Biochemist: How does an antibody hold a surface that mixes lysine and arginine charges with exposed aromatic rings? That is the problem posed by the ribonuclease P protein component from Campylobacterales.

The target sequence is: MGRFSTLKKSGEFGYIYNNSKKSHSNYFILFYKRANQKKIGFTASKKVGNAVKRNFAKRRLRSLFLEFEESILDGSYILVAKKQILDAPFLEVKKSLNFSLKKVSAIDNNAKKNNFKNH

The starting antibody Fv is: VH: QVQLVESGPEMRKPGESLKISCKTSGYTFTSYSIAWVRQLPGKGLQWMGIIDPEDSDTRYHPSVQGHVTMSTDSSLTTAYLQWSSLKASDTGIYYCARGNPFFIDLGRLDSWGQGTLVTVSS VL: DIQLTQSPDSLAVSLGERATINCKSSQSLYDDDFKLHLLAWYQHKSGQPPKLLFFWASFRASGVSDRFSGSGSGTDFTLTIDNLQAEDVALYYCQHSLGDPSNFGQGTKLEIK

Structural biologist: The complexes are modelled and the binding outcomes predicted from them, so neither is measured. H: and L: mark the binder's heavy and light chains, and target residues have no prefix. Numbering is sequential along each chain, not by an antibody scheme.

Biochemist: Does histidine in place of H:Ser31, with glutamate in place of L:Asp33, improve recognition?

Structural biologist: Yes, predicted recognition improves, and this becomes the baseline. In CDR-H1, histidine rests against His24, where serine had no steady contact. In CDR-L1, the longer glutamate keeps the salt bridges to Arg54 and Lys58, trades packing on Arg54 for Thr43 and Ala44, and hydrogen-bonds to the Ala44 backbone. Either change could be responsible.

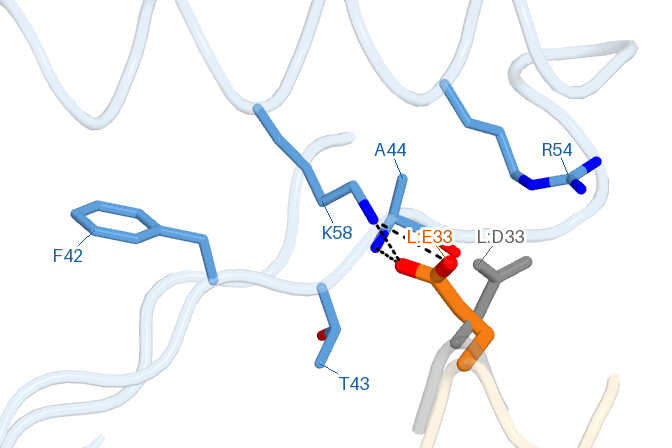
Glutamate (orange) in place of L:Asp33 (gray), with target residues including Ala44, Arg54 and Lys58 in blue. The close-ups each come from a single predicted structure, whose polar contacts are dashed; a bond that most other predictions lack is treated as absent in the text.

Biochemist: Tell me whether glutamate in place of H:His31, with aspartate in place of L:Glu33, leaves binding better or worse.

Structural biologist: Worse, by prediction, so the baseline stays. H:Glu31 only grazes His24, while the shorter aspartate holds Arg54 but loses Thr43, Ala44 and Lys58. H:Phe103 also leaves Val80.

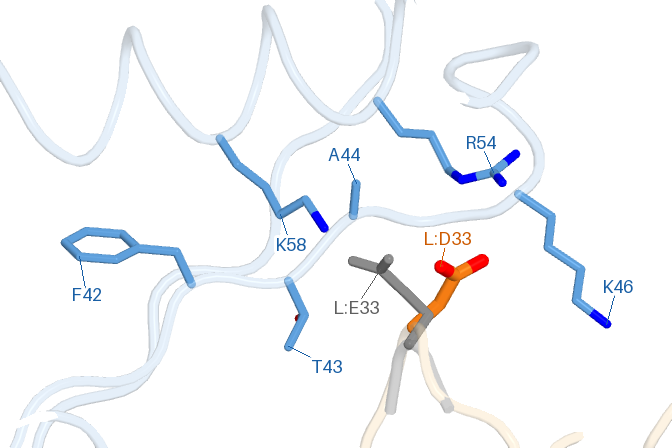
Aspartate in place of L:Glu33, with the target's Ala44, Arg54 and Lys58.

Biochemist: Quick check on leucine in place of L:Phe59: gain, loss or wash?

Structural biologist: A predicted loss. Both residues lie against Gly14 from CDR-L2, so the contacts don't explain it. Glycine leaves the helix backbone exposed, which a flat ring may cover better.

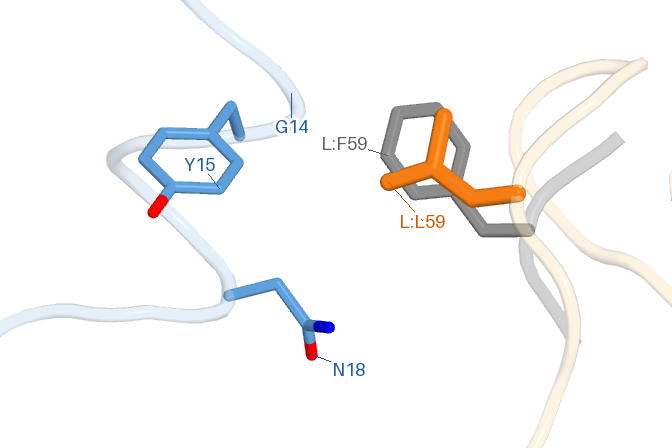
Leucine in place of L:Phe59, with the target's Gly14, Tyr15 and Asn18.

Biochemist: Does the variant with isoleucine in place of L:Phe55 gain or lose affinity?

Structural biologist: It loses predicted affinity. This framework phenylalanine packs against Asn18, which isoleucine hardly reaches. H:Phe103 also loses Val80, and L:Glu33 loses its Ala44 packing and Arg54 salt bridge, suggesting that the ring helps seat the wider interface.

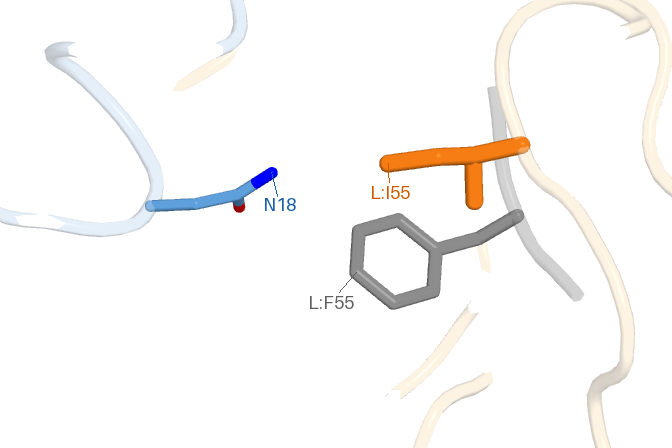
Isoleucine in place of L:Phe55, with the target's Asn18.

Biochemist: Does isoleucine in place of L:Phe59 strengthen or weaken the complex?

Structural biologist: It weakens the modelled complex. Isoleucine gives up Gly14 and merely brushes Asn18. As with leucine, hydrophobicity alone seems insufficient.

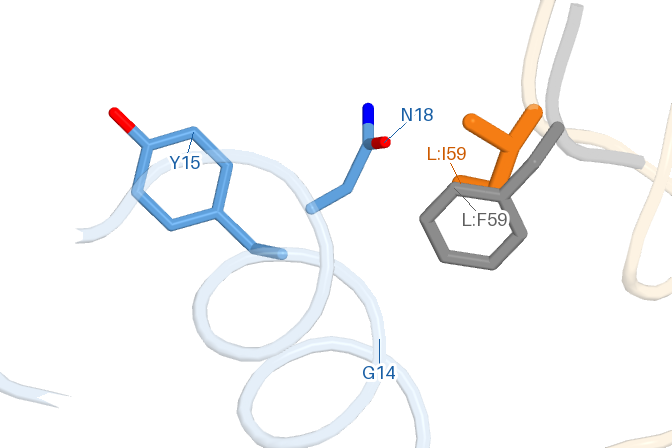
Isoleucine in place of L:Phe59, with the target's Gly14, Tyr15 and Asn18.

Biochemist: Would asparagine in place of L:Glu33 tighten or loosen the grip?

Structural biologist: Neither, the prediction suggests, so glutamate stays. Asparagine drops the salt bridges and packing but retains the hydrogen bond to the Ala44 backbone. That bond, which aspartate lacks here, may matter more than charge.

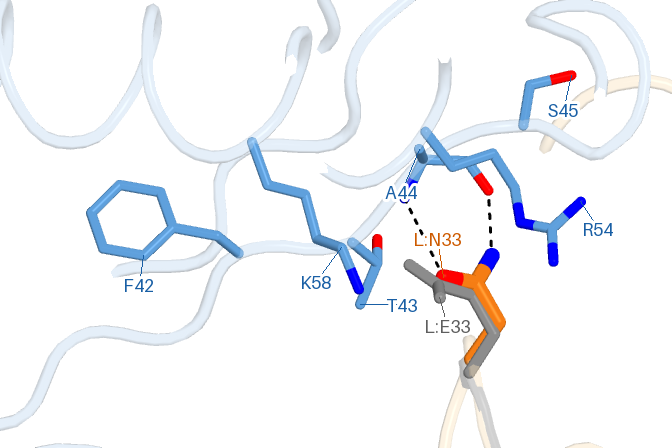
Asparagine in place of L:Glu33, with the target's Ala44, Arg54 and Lys58.

Biochemist: Does isoleucine in place of H:Phe102 improve recognition?

Structural biologist: No, computed recognition is about the same, and the baseline stands. This CDR-H3 position exchanges packing against Ile29 and Phe31 for a glancing touch on Lys47, and H:Phe103 loses Val80. The contacts don't explain why that costs so little.

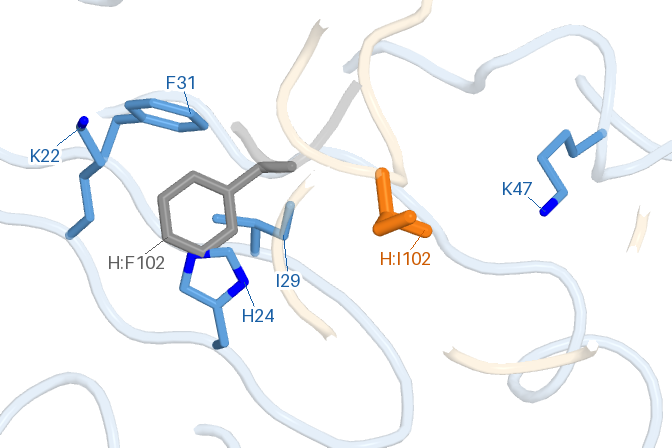
Isoleucine in place of H:Phe102, with the target's Ile29, Phe31 and Lys47.

Biochemist: Is binding better or worse with asparagine in place of L:Asp31 and isoleucine in place of L:Phe55?

Structural biologist: Predicted binding is worse. The neutral amide in CDR-L1 loses the Lys46 salt bridge, and isoleucine again falls short of packing against Asn18. Elsewhere, H:Arg108 loses its hydrogen bond to Asn18, H:Phe103 leaves Val80 and L:Glu33 leaves Thr43. Isoleucine is unfavorable alone, so asparagine's share is unclear.

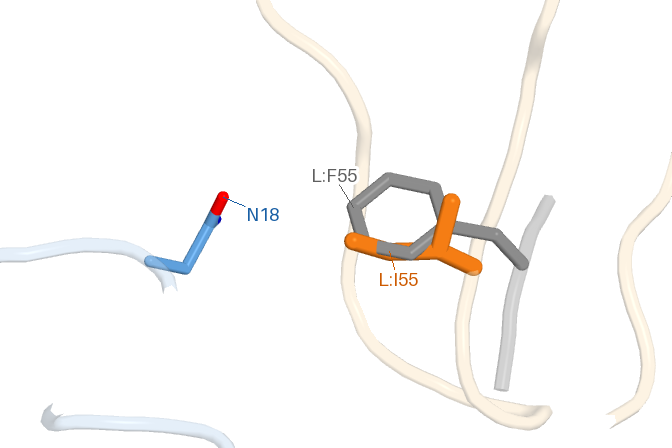
Isoleucine in place of L:Phe55, with the target's Asn18.

Biochemist: Tryptophan in place of L:Leu36: gain, loss or wash?

Structural biologist: A computed loss. Leucine in CDR-L1 sits against Tyr17, and tryptophan adds Ser10, Phe13 and Gly14. However, H:Phe103 and L:Phe34 both lose Val80, and L:Glu33 stops packing against Ala44. The bulky indole probably gains its contacts by displacing others.

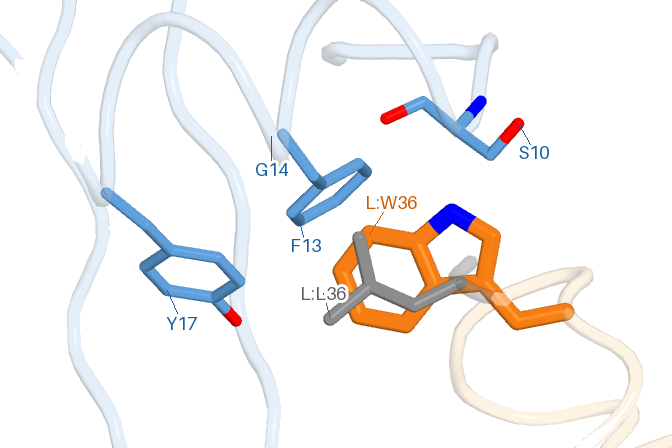
Tryptophan in place of L:Leu36, with the target's Ser10, Phe13, Gly14 and Tyr17.

Biochemist: Explain whether glutamate in place of H:Pro101, with leucine in place of H:Phe102, gains or loses affinity.

Structural biologist: It gains predicted affinity, and both CDR-H3 changes enter the baseline. Proline had no stable partner, whereas glutamate packs against Lys22 and His24, forming a salt bridge with the former and a hydrogen bond with the latter. Leucine keeps Phe31 and swaps Ile29 for Tyr17. The new polar contacts are a plausible cause, though this variant cannot separate the changes.

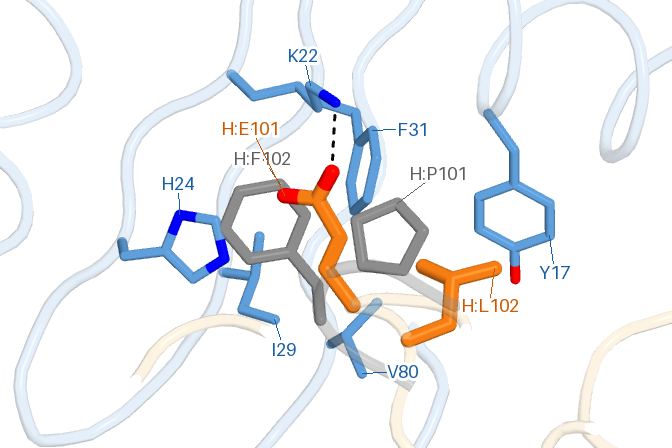
Glutamate in place of H:Pro101 and leucine in place of H:Phe102, with the target's Tyr17, Lys22, His24 and Phe31.

Biochemist: Does aspartate in place of L:Tyr30 strengthen or weaken the complex?

Structural biologist: It does neither in the model, so tyrosine stays. This CDR-L1 ring only skims Ser10, and aspartate finds no lasting contact. Negative charge without a partner apparently adds little.

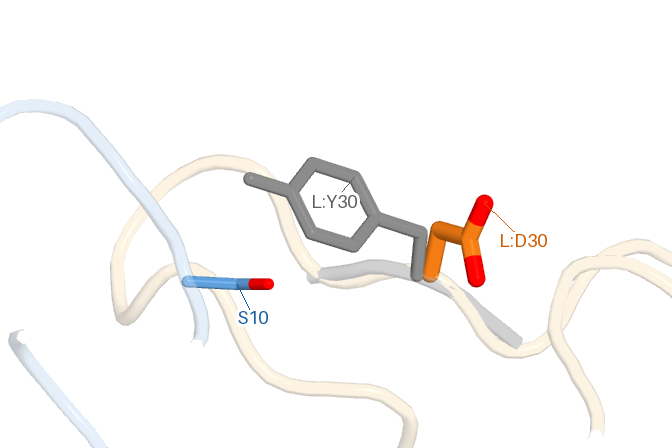
Aspartate in place of L:Tyr30, with the target's Ser10.

Biochemist: Would tyrosine in place of L:Ser58 tighten or loosen the grip?

Structural biologist: It is predicted to tighten it, and joins the baseline. Serine in CDR-L2 makes no steady contact, while tyrosine just reaches Ser10 and Gly11. Such light contact doesn't fully explain the gain.

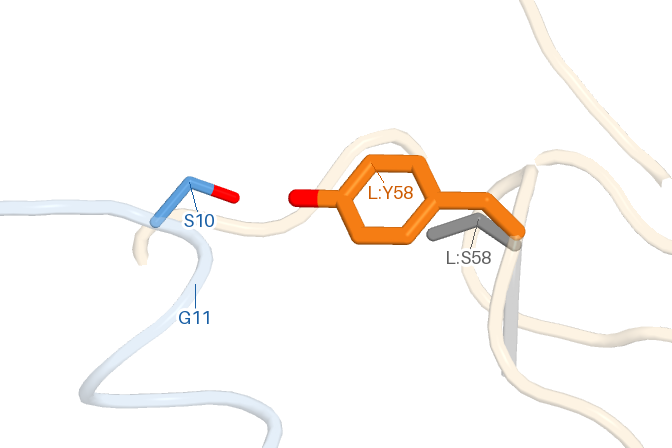
Tyrosine in place of L:Ser58, with the target's Ser10 and Gly11.

Biochemist: On this baseline, does leucine in place of L:Phe59 improve recognition?

Structural biologist: No, predicted recognition worsens again, although leucine still meets Gly14. The apparent preference for a ring persists beside the new tyrosine.

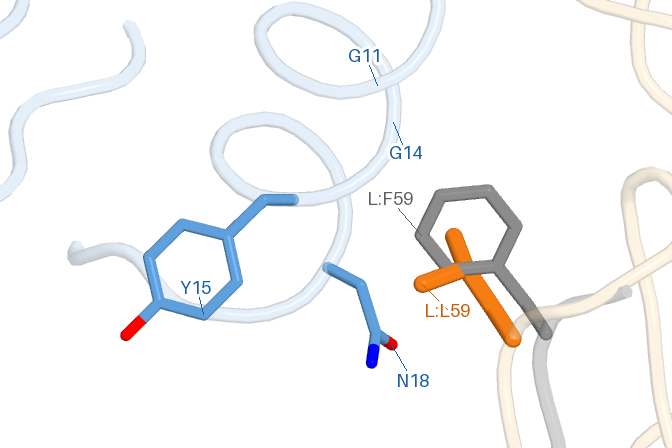
Leucine in place of L:Phe59, with the target's Gly11, Gly14, Tyr15 and Asn18.

Biochemist: Tell me whether tyrosine in place of H:Glu54, with phenylalanine in place of L:Lys35, binds better or worse.

Structural biologist: Worse, as modelled. In CDR-H2, the Lys82 salt bridge gives way to a hydrogen bond with Asn26. In CDR-L1, phenylalanine keeps the Phe13 packing, but the backbone hydrogen bond moves from Ser10 to Gly11, and L:Phe34 picks up Ser45. Losing the charge pair may be the cost, but neither change is isolated.

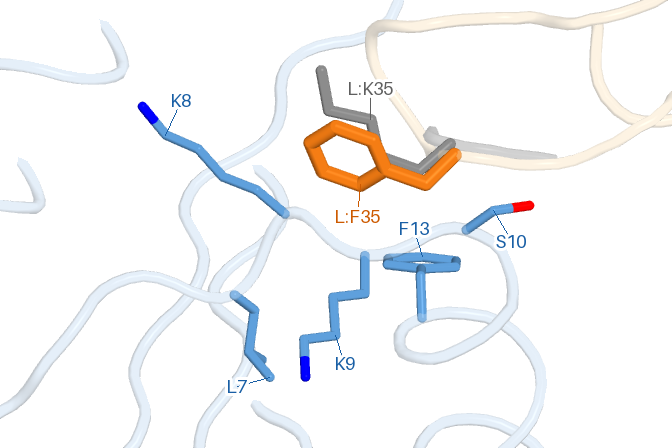
Phenylalanine in place of L:Lys35, with the target's Lys8, Ser10 and Phe13.

Biochemist: Serine in place of H:Glu101, with leucine in place of L:Phe55: gain, loss or wash?

Structural biologist: An expected loss. Short, neutral serine gives up Lys22 and His24, salt bridge included. Leucine, like isoleucine, scarcely meets Asn18. Both could contribute.

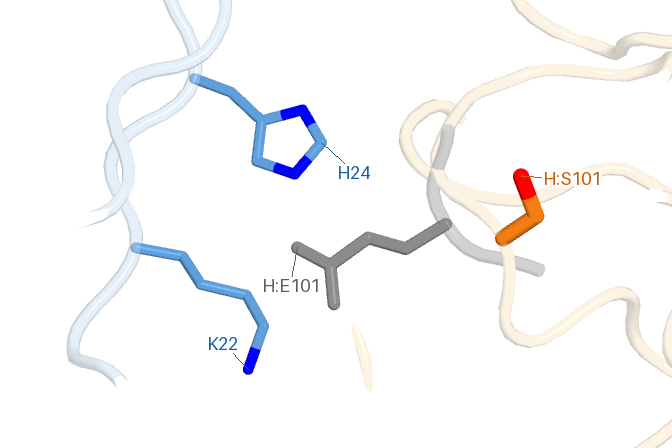
Serine in place of H:Glu101, with the target's Lys22 and His24.

Biochemist: Is affinity gained or lost with glutamine in place of H:Asp57 and arginine in place of L:Leu38?

Structural biologist: Predicted affinity falls. Glutamine in CDR-H2 still lies against Lys47 but cannot form the salt bridge. Arginine in CDR-L1 loses leucine's faint contact with Lys46, perhaps through charge repulsion. H:Ile104 gains Phe31 and Val80 and L:Phe34 gains Ser45, but H:Leu102 loses Phe31 and L:Lys35 its bond to Ser10, so the cause is hard to assign.

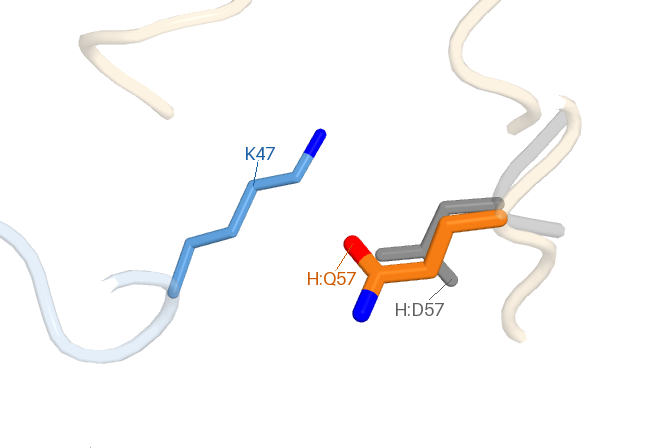
Glutamine in place of H:Asp57, with the target's Lys47.

Biochemist: Does threonine in place of L:Leu36, with arginine in place of L:Phe59, strengthen or weaken the complex?

Structural biologist: It weakens it greatly in the prediction. Threonine loses Tyr17 and only brushes Ser10, while arginine replaces firm packing on Gly14 with marginal contacts to Gly11, Gly14 and Tyr15. A new backbone hydrogen bond from L:Ser97 to Lys46 doesn't compensate. Stripping hydrophobic cover from this helix is the likely cost.

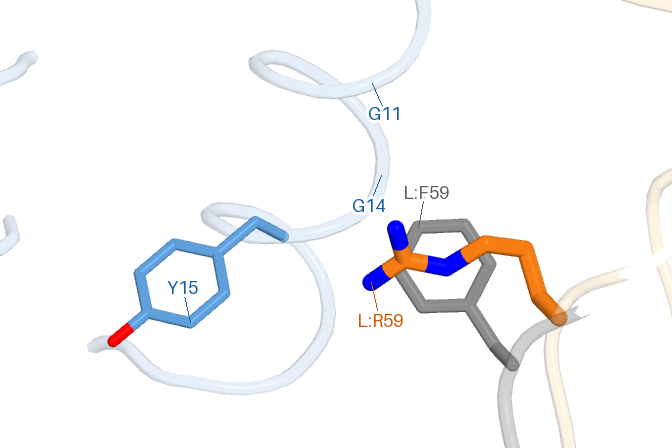
Arginine in place of L:Phe59, with the target's Gly11, Gly14 and Tyr15.

Biochemist: Which design is best overall?

Structural biologist: The one carrying H:His31, H:Glu101, H:Leu102, L:Glu33 and L:Tyr58. It is predicted to bind far better than the start, with a confidently modelled interface.

Its sequence is: VH: QVQLVESGPEMRKPGESLKISCKTSGYTFTHYSIAWVRQLPGKGLQWMGIIDPEDSDTRYHPSVQGHVTMSTDSSLTTAYLQWSSLKASDTGIYYCARGNELFIDLGRLDSWGQGTLVTVSS VL: DIQLTQSPDSLAVSLGERATINCKSSQSLYDDEFKLHLLAWYQHKSGQPPKLLFFWAYFRASGVSDRFSGSGSGTDFTLTIDNLQAEDVALYYCQHSLGDPSNFGQGTKLEIK

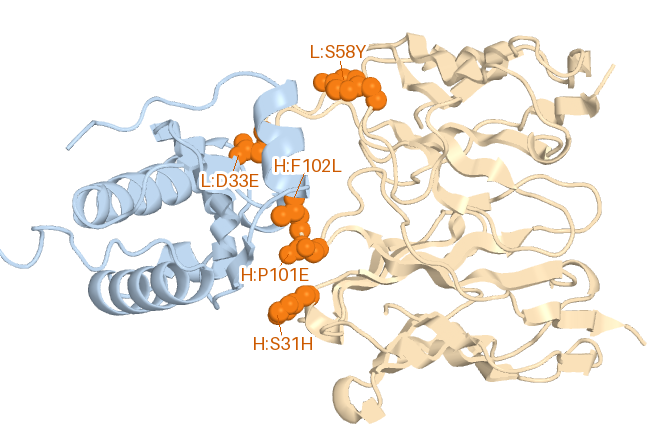
The final complex, with the target pale blue, the binder pale orange and side chains that differ from the start as orange spheres.

Biochemist: So what does this target want from a binder?

Structural biologist: The predictions favor well-fitted hydrophobic cover on the helix bearing Gly14, Tyr17 and Asn18: rings at L:Phe55 and L:Phe59, the moderately sized L:Leu36, and L:Tyr58 at the edge. L:Phe34, L:Trp56 and H:Leu102 also gather around Tyr17, and that last position seems not to need a ring.

Around this core, they favor acids with definite partners: H:Glu101 for Lys22, H:Glu54 for Lys82 and H:Asp57 for Lys47, along with H:His31 against His24. That evidence comes from paired changes, so it is less certain. At L:Glu33, a side chain that hydrogen-bonds to the Ala44 backbone appears to matter more than its charge.

They argue against swapping the helix-facing phenylalanines for aliphatic residues or enlarging L:Leu36 to tryptophan. More tentatively, they disfavor making that patch polar or removing the heavy-chain acids that pair with lysines.